A phenylalanine at the very start of a strand offers its aromatic ring to any binder of our target, a bacterial thioredoxin family protein. The site also includes valines, tyrosines, a short helix and loops bearing polar and acidic side chains.

Target sequence: MFLYSRTGCCLCEGLEQRLRDLNLEQDIHPLTLVVVDIDSSDCSAPLRAQYDLEVPVLVLEDTELPRVSPRLSGDGLRHWLQRVCATVCAKEPGSD

Starting nanobody (VHH) sequence: EVQLQASGGGLVQAGGSLRLSCAASGRLSPHTTVAWFRQAPGKEREFVTAINLPFDKTSYTDSVKGRFTISRDNAKNTVYLEMNSLKPEDTAVYYCATTRRPSLEPGTGESDYYYWGQGTQVTVSS

Computed backbone of the complex, before any changes:
């Protein structure tokens, strides 16, 4: 799962911390969190332009996830991720 | 739904050059990785090169390093494979393939790519 983020973005940093607190790899599919700073020199200009005003953005598989409420944390966030992961992972890759 | 069209193949003498194009019918997402694979007669399809669009990270199979260059058009629906110093061993049907799954590094396996185009024939004569 990819989190597109920006240094100094309070919503981005808060979401990252709440996701890391869930221990996702043990509670859900082998789900790894990858954090991408869109201002990093490694990011392409089109990617940065896409997400410049949108961060934080979560992407699971090929699907951009709905925006997460800043108030959603702990078990509520875990259950939301489990539902979303079940939906996205139930799609057959390459069939669409 | 994305459909891919590979084009630009043909007959060329050894040492020559060709440029292949992979055009997508739909918008490529910013997460897209595009790869080229090739299949020589009687052989399995093999990885050639890939580029992931989020990071412009490239990967090349060893036999083509320094001779082939993958690139993208900034207008974003086309990826190119520039092939230089062609050898008879490069003779194959060349396929482009894509995935919209984000990755830090371009995948090199066929199973990493969900959408496949028709192939284009490249023939290198000695």
């Amino acid at each position: 799962m990819f989190l597109y983020s920006r240094t100094g973005c309070c919503l981005c940093e808060g979401l990252e911390q709440r996701l890391r607190d869930l221990n996702l790899e043990q509670d859900i599919h082998p789900l790894t969190l990858v954090v991408v700073d869109i201002d990093s020199s490694d990011c392409s200009a089109p990617l940065r332009a896409q997400y410049d005003l949108e961060v934080p953005v979560l992407v699971l598989e090929d699907t951009e996830l709905p925006r997460v409420s800043p108030r959603l944390s702990g078990d509520g966030l875990r259950h939301w991720l489990q539902r979303v992961c079940a939906t996205v992972c139930a799609k057959e890759p390459g069939s669409d | 739904e994305v459909q891919l069209q590979a084009s630009g193949g043909g007959l060329v003498q050894a040492g020559g050059s060709l440029r292949l194009s992979c055009a997508a019918s739909g918008r490529l997402s910013p997460h897209t990785t595009v790869a080229w694979f090739r299949q020589a007669p009687g052989k399995e399809r093999e990885f050639v090169t890939a580029i992931n669009l989020p990071f412009d990270k490239t990967s090349y199979t060893d036999s083509v390093k320094g001779r082939f260059t993958i690139s993208r058009d900034n207008a974003k629906n086309t990826v190119y494979l520039e092939m230089n110093s062609l050898k008879p061993e490069d003779t194959a049907v060349y396929y482009c393939a894509t995935t919209r799954r984000p990755s830090l590094e371009p995948g090199t396996g066929e199973s990493d790519y969900y959408y496949w185009g028709q192939g284009t024939q490249v023939t290198v004569s000695s």

All structures and outcomes here are computed predictions, and experiments might show otherwise. Numbering runs sequentially along each chain, without an antibody scheme. Each variant is built on, and compared with, the best design so far.

## Position 104

Q: Binder L104, in CDR3, rests against target strand residues F2 and V34. Is predicted binding better after L104→A, or not?

A: Not. It's worse, and leucine stays. The variant has no reliable bound position, probably because alanine is too short to cover this hydrophobic patch.

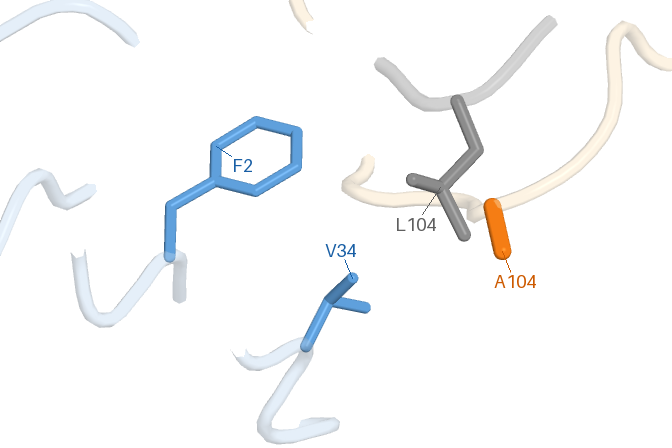
L104→A is shown with the old side chain in gray, the new in orange, and target F2 and V34 in blue. In every panel, a dashed line is a polar contact in that particular model; the description keeps to bonds found in a majority of the models.

## Positions 102, 114 and 115

Q: In CDR3, P102 lies against target F2 and V59, Y114 meets target P93, and Y115 has no steady partner. Do P102→F, Y114→H and Y115→H together tend to improve or spoil binding?

A: They tend to spoil it in the prediction and are dropped. No convincing complex emerges, so the contacts cannot tell us which mutation is responsible.

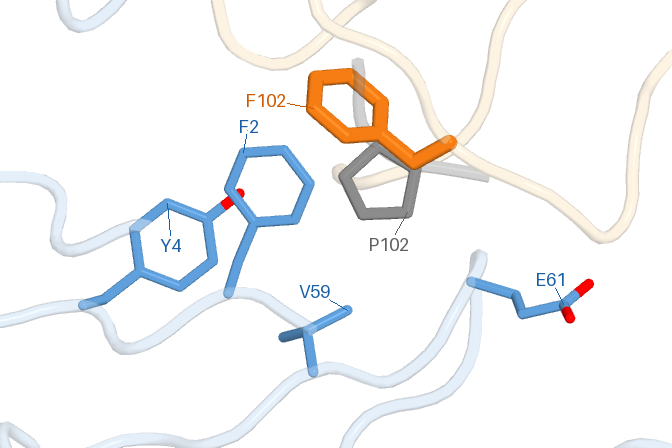
P102→F is shown with target F2, Y4, V59 and E61.

## Positions 54 and 114

Q: The backbone of CDR2's P54 hydrogen-bonds to target S44, while binder Y114 touches target P93. Up, down or flat: where does predicted binding go with P54→A and Y114→L?

A: Down, and neither is kept. The binder's placement becomes uncertain. Losing proline may loosen CDR2 in this setting, but the two effects cannot be separated.

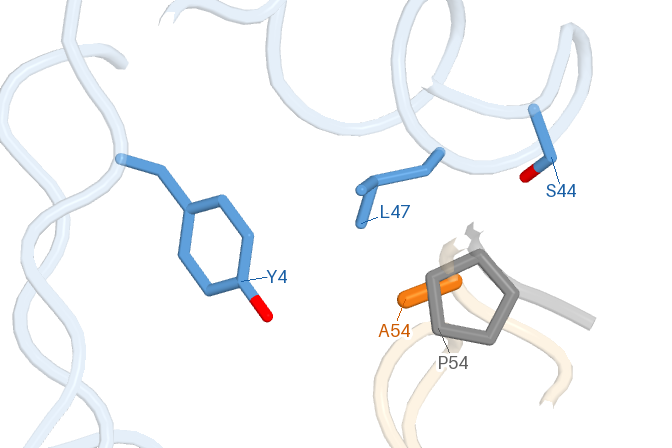
P54→A is shown with target Y4, S44 and L47.

## Positions 104 and 114

Q: Binder L104 covers target F2 and V34, and binder Y114 meets target P93. Is modelled binding better after L104→W and Y114→R?

A: Not better; it is about unchanged, so the starting design stays. Tryptophan shifts to target V34 and V36, and arginine still reaches P93. One hydrophobic contact may simply replace another.

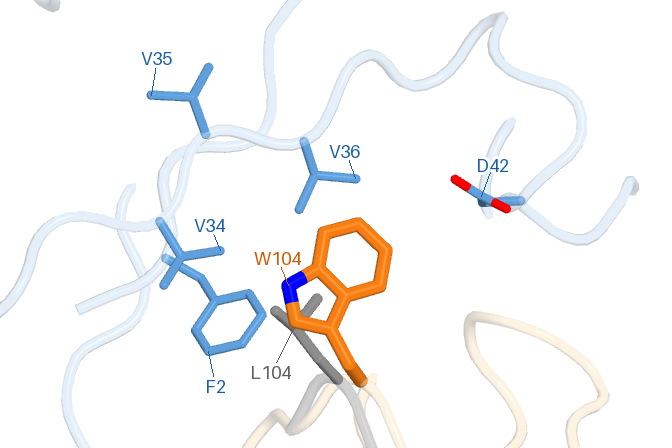
L104→W is shown with target F2, V34 and V36.

## Position 29

Q: S29, in CDR1, makes no lasting contact with the target. Would you expect S29→N to improve or spoil binding?

A: It is predicted to spoil it, and serine stays. No dependable binding arrangement is found, and the contacts do not explain why.

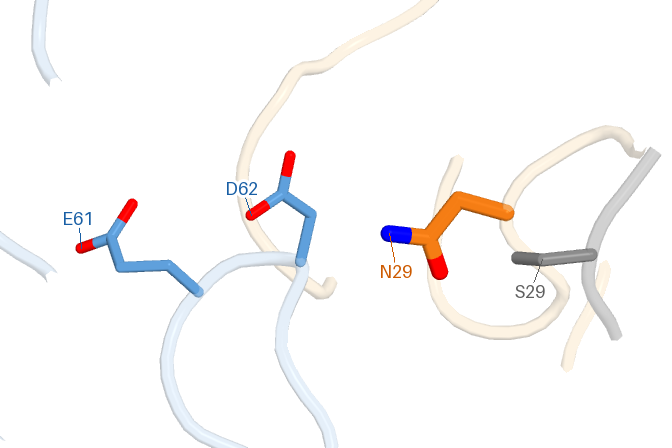
S29→N is shown with target E61 and D62.

## Positions 31 and 114

Q: CDR1's H31 hydrogen-bonds to target Y4 and Y51 and presses against both and V59; binder Y114 contacts target P93. Do H31→N and Y114→L send predicted binding up, down or neither?

A: Up, and both are carried forward. N31 keeps both hydrogen bonds but packs only against Y4, L114 grazes target D62 and P93, and binder P54 gains target L47. A compact amide may fit the tyrosine hydroxyls more comfortably, though neither mutation is tested alone.

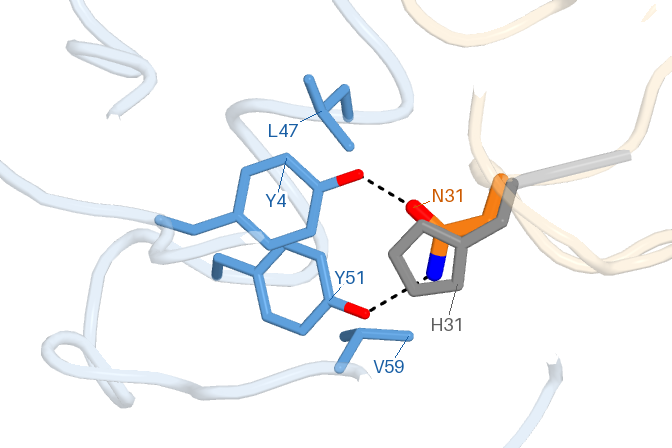
H31→N is shown with target Y4, L47, Y51 and V59.

## Position 103

Q: CDR3's S103 only brushes target F2. Is computed binding better after S103→L, or not?

A: It's worse, so serine remains. Leucine makes no more of F2 than serine does. The salt bridge to target E61 passes from binder R101 to R100, and binder P54 loses target L47, suggesting that the added bulk shifts the binder.

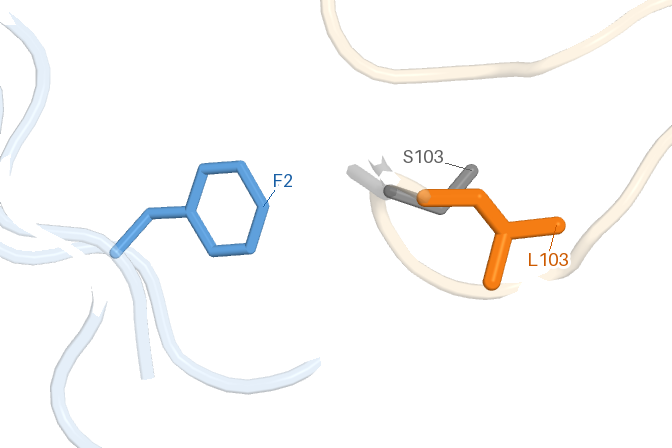
S103→L is shown with target F2.

## Position 31

Q: Binder N31 hydrogen-bonds to target Y4 and Y51 and leans on Y4. Does N31→T tend to improve or spoil binding?

A: It tends to spoil modelled binding, and asparagine stays. Threonine still touches Y4 but loses both hydrogen bonds, probably because its shorter, branched side chain cannot reach the tyrosine hydroxyls.

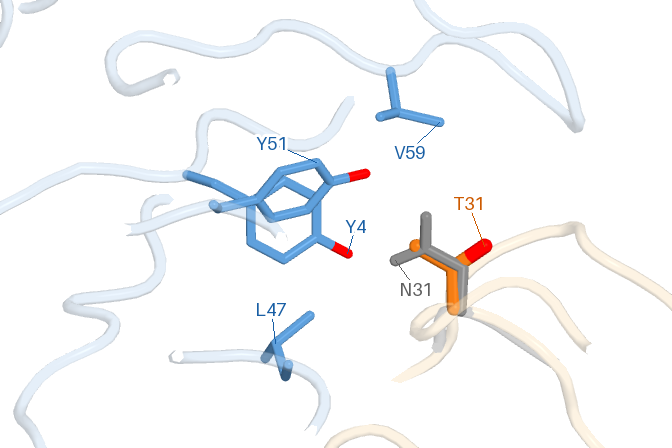
N31→T is shown with target Y4, L47, Y51 and V59.

## Position 102

Q: The ring of binder P102 sits against target F2 and V59. Up, down or flat: how does P102→A affect predicted binding?

A: Sharply down, so proline is retained. The binder cannot be placed with confidence. Alanine probably offers too little hydrophobic surface to these strand residues.

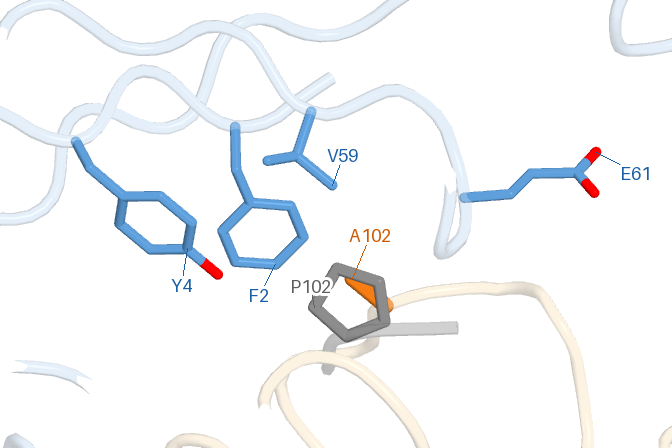
P102→A is shown with target F2, Y4, V59 and E61.

## Positions 54 and 104

Q: Binder P54 bonds through its backbone to target S44 and touches L47; binder L104 covers target F2 and V34. Is predicted binding better after P54→F and L104→M?

A: No, it's far worse, and both are discarded. There is no trustworthy complex to inspect. Phenylalanine may crowd the target's loop and helix, but methionine could contribute too.

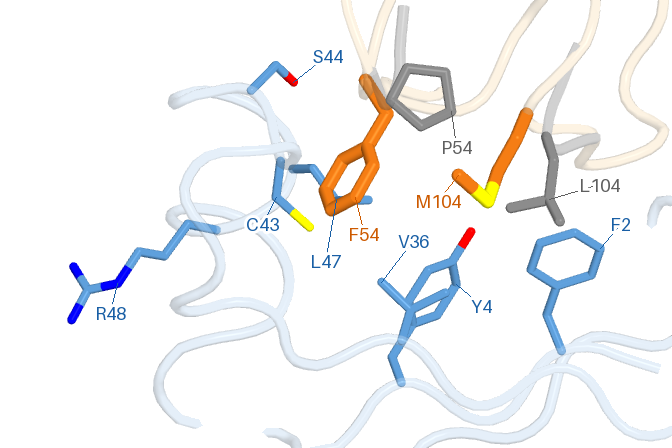
P54→F and L104→M are overlaid on the earlier design's pose, with target residues including F2, V36, S44 and L47.

## Positions 31 and 109

Q: Binder N31 bridges target Y4 and Y51, while CDR3's G109 has no steady contact. Do N31→H and G109→S improve or spoil binding?

A: They are predicted to spoil it and are left behind. The docking becomes uncertain. This fits a preference for asparagine at binder position 31, although replacing glycine might also disturb CDR3.

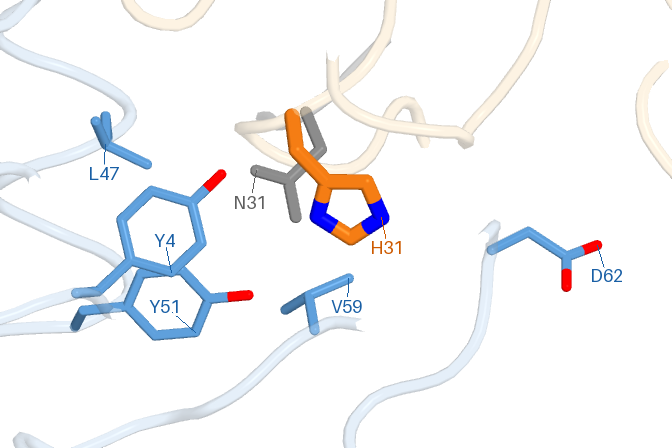
N31→H is shown with target Y4, Y51, V59 and D62.

## Position 54

Q: Binder P54 meets target S44 and L47, where a loop leads into the helix. Is computed binding up, down or flat with P54→K?

A: Far down, and lysine is rejected. No reliable bound arrangement remains. A long, charged side chain probably fits poorly where the two backbones approach so closely.

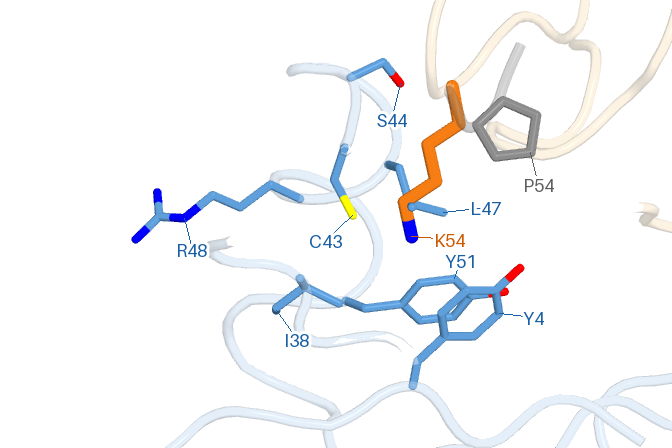
P54→K is overlaid on the earlier design's pose, with target residues including C43, S44, L47 and R48.

## Position 100

Q: CDR3's R100 only skims the target's acidic E61 and D62. Is predicted binding better after R100→G, or not?

A: Better, yes, and glycine joins the best design so far. It lightly touches D62, while binder P30 gains target P46 and binder F55 loses target V36. Shedding a bulky, little-used side chain may let the loops settle more favorably.

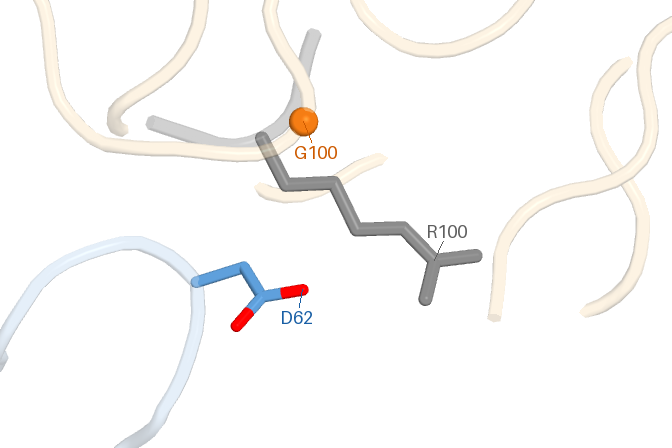
R100→G is shown with target D62.

## Positions 30 and 107

Q: CDR1's P30 rests on target helix residues P46, L47 and Q50; CDR3's G107 has no regular partner. Do P30→L and G107→L tend to improve or spoil binding?

A: They tend to improve predicted binding, and both are kept. L30 touches P46 and Q50, while L107 finds no steady contact. Binder R27 gains a salt bridge to target E64, and binder L28 reaches target V59 and D62. CDR1 may rearrange without proline, though an indirect effect of L107 remains possible.

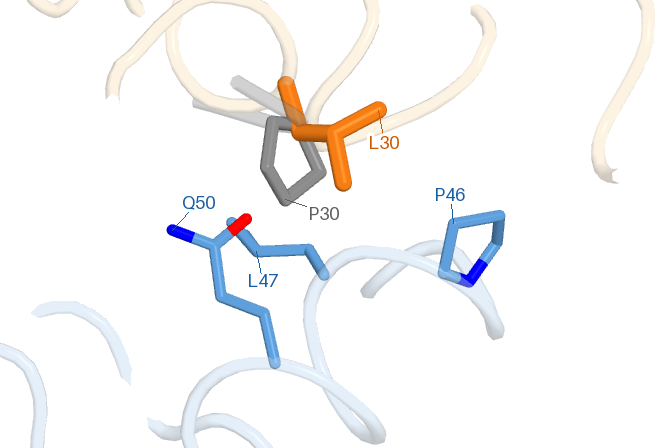
P30→L is shown with target P46, L47 and Q50.

## Positions 30, 54 and 102

Q: Binder L30 contacts target P46 and Q50, P54 meets target S44 and L47, and P102 covers target F2 and V59. Up, down or flat: what do L30→M, P54→N and P102→I do to modelled binding?

A: Steeply down, and none is kept. No credible complex forms. Asparagine may crowd position 54, or isoleucine's branching near the backbone may strain CDR3, but the cause is unresolved.

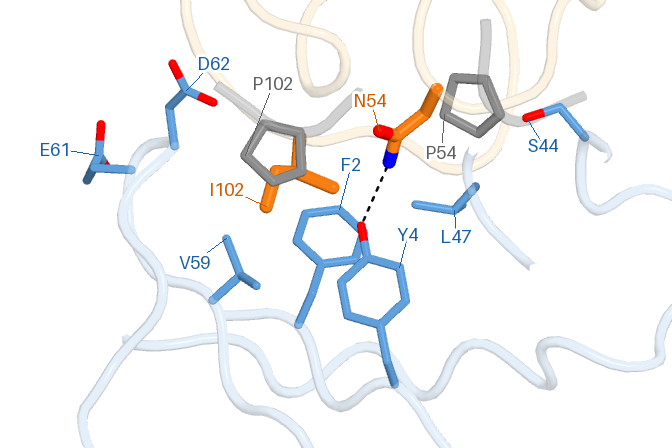
P102→I and P54→N are shown with target residues including F2, S44, L47 and V59.

## Positions 29, 54 and 102

Q: Binder S29 lacks a steady partner, P54 engages target S44 and L47, and P102 lies on target F2 and V59. Is predicted binding better after S29→N, P54→A and P102→L?

A: Better, yes, and all three are kept. N29 hydrogen-bonds to the backbone of target D62, A54 preserves proline's contacts, and L102 keeps F2 and V59 while adding a backbone hydrogen bond with target E61. Binder L30 gains target L47 and binder N31 gains target V59 and D62, while the recent contacts of binder R27 and L28 disappear.

Unlike proline, leucine has a backbone NH to donate, and unlike alanine it retains hydrophobic bulk, which may help. Still, no single mutation earns the credit. S29→N and P54→A both appear in earlier losing variants, so their effects plausibly depend on their company.

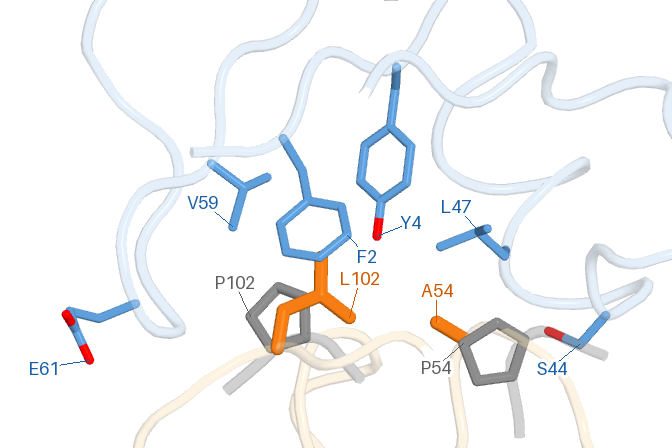
P54→A and P102→L are shown with target residues including F2, S44, L47, V59 and E61.

## The resulting design

This last variant is the best overall: EVQLQASGGGLVQAGGSLRLSCAASGRLNLNTTVAWFRQAPGKEREFVTAINLAFDKTSYTDSVKGRFTISRDNAKNTVYLEMNSLKPEDTAVYYCATTGRLSLEPLTGESDYLYWGQGTQVTVSS

It carries S29→N, P30→L, H31→N, P54→A, R100→G, P102→L, G107→L and Y114→L. Its predicted binding is far better than the starting design's, with moderate confidence in the modelled interface.

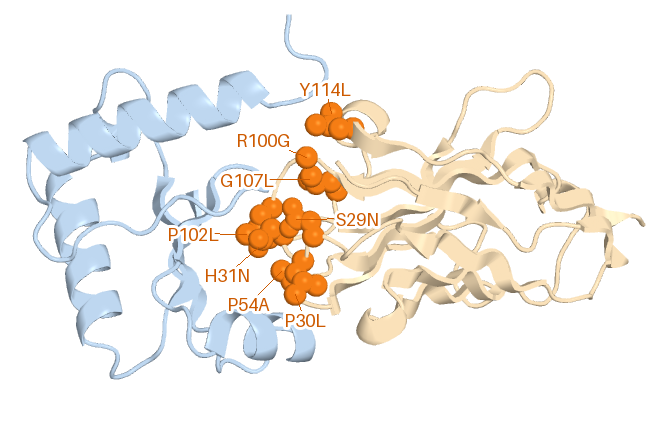
The final complex shows the target in pale blue and the binder in pale orange, with side chains that differ from the start as orange spheres.

What does this target want? On its strands, the predictions favor leucine at binder positions 102 and 104, covering target F2, V34 and V59. Alanine at either position fares worse, as do the combinations containing phenylalanine or isoleucine at 102. Target Y4 and Y51 favor a hydrogen-bonding partner at binder position 31, where asparagine serves and threonine falls short.

At binder position 54, the predictions favor a compact residue whose backbone meets target S44: proline or, in suitable company, alanine. Avoid lysine there, and be wary of phenylalanine and asparagine, each tried only in combination. Beside the target's acidic loop, glycine is preferred to arginine at binder position 100, and serine does better than leucine at 103.

Binder L30 against the target helix and binder N29 beside target D62 complete the favored pattern, though both succeed only alongside other mutations. Overall, the predictions favor hydrophobic side chains on the strands, an amide for the tyrosines, and small residues where the backbones meet.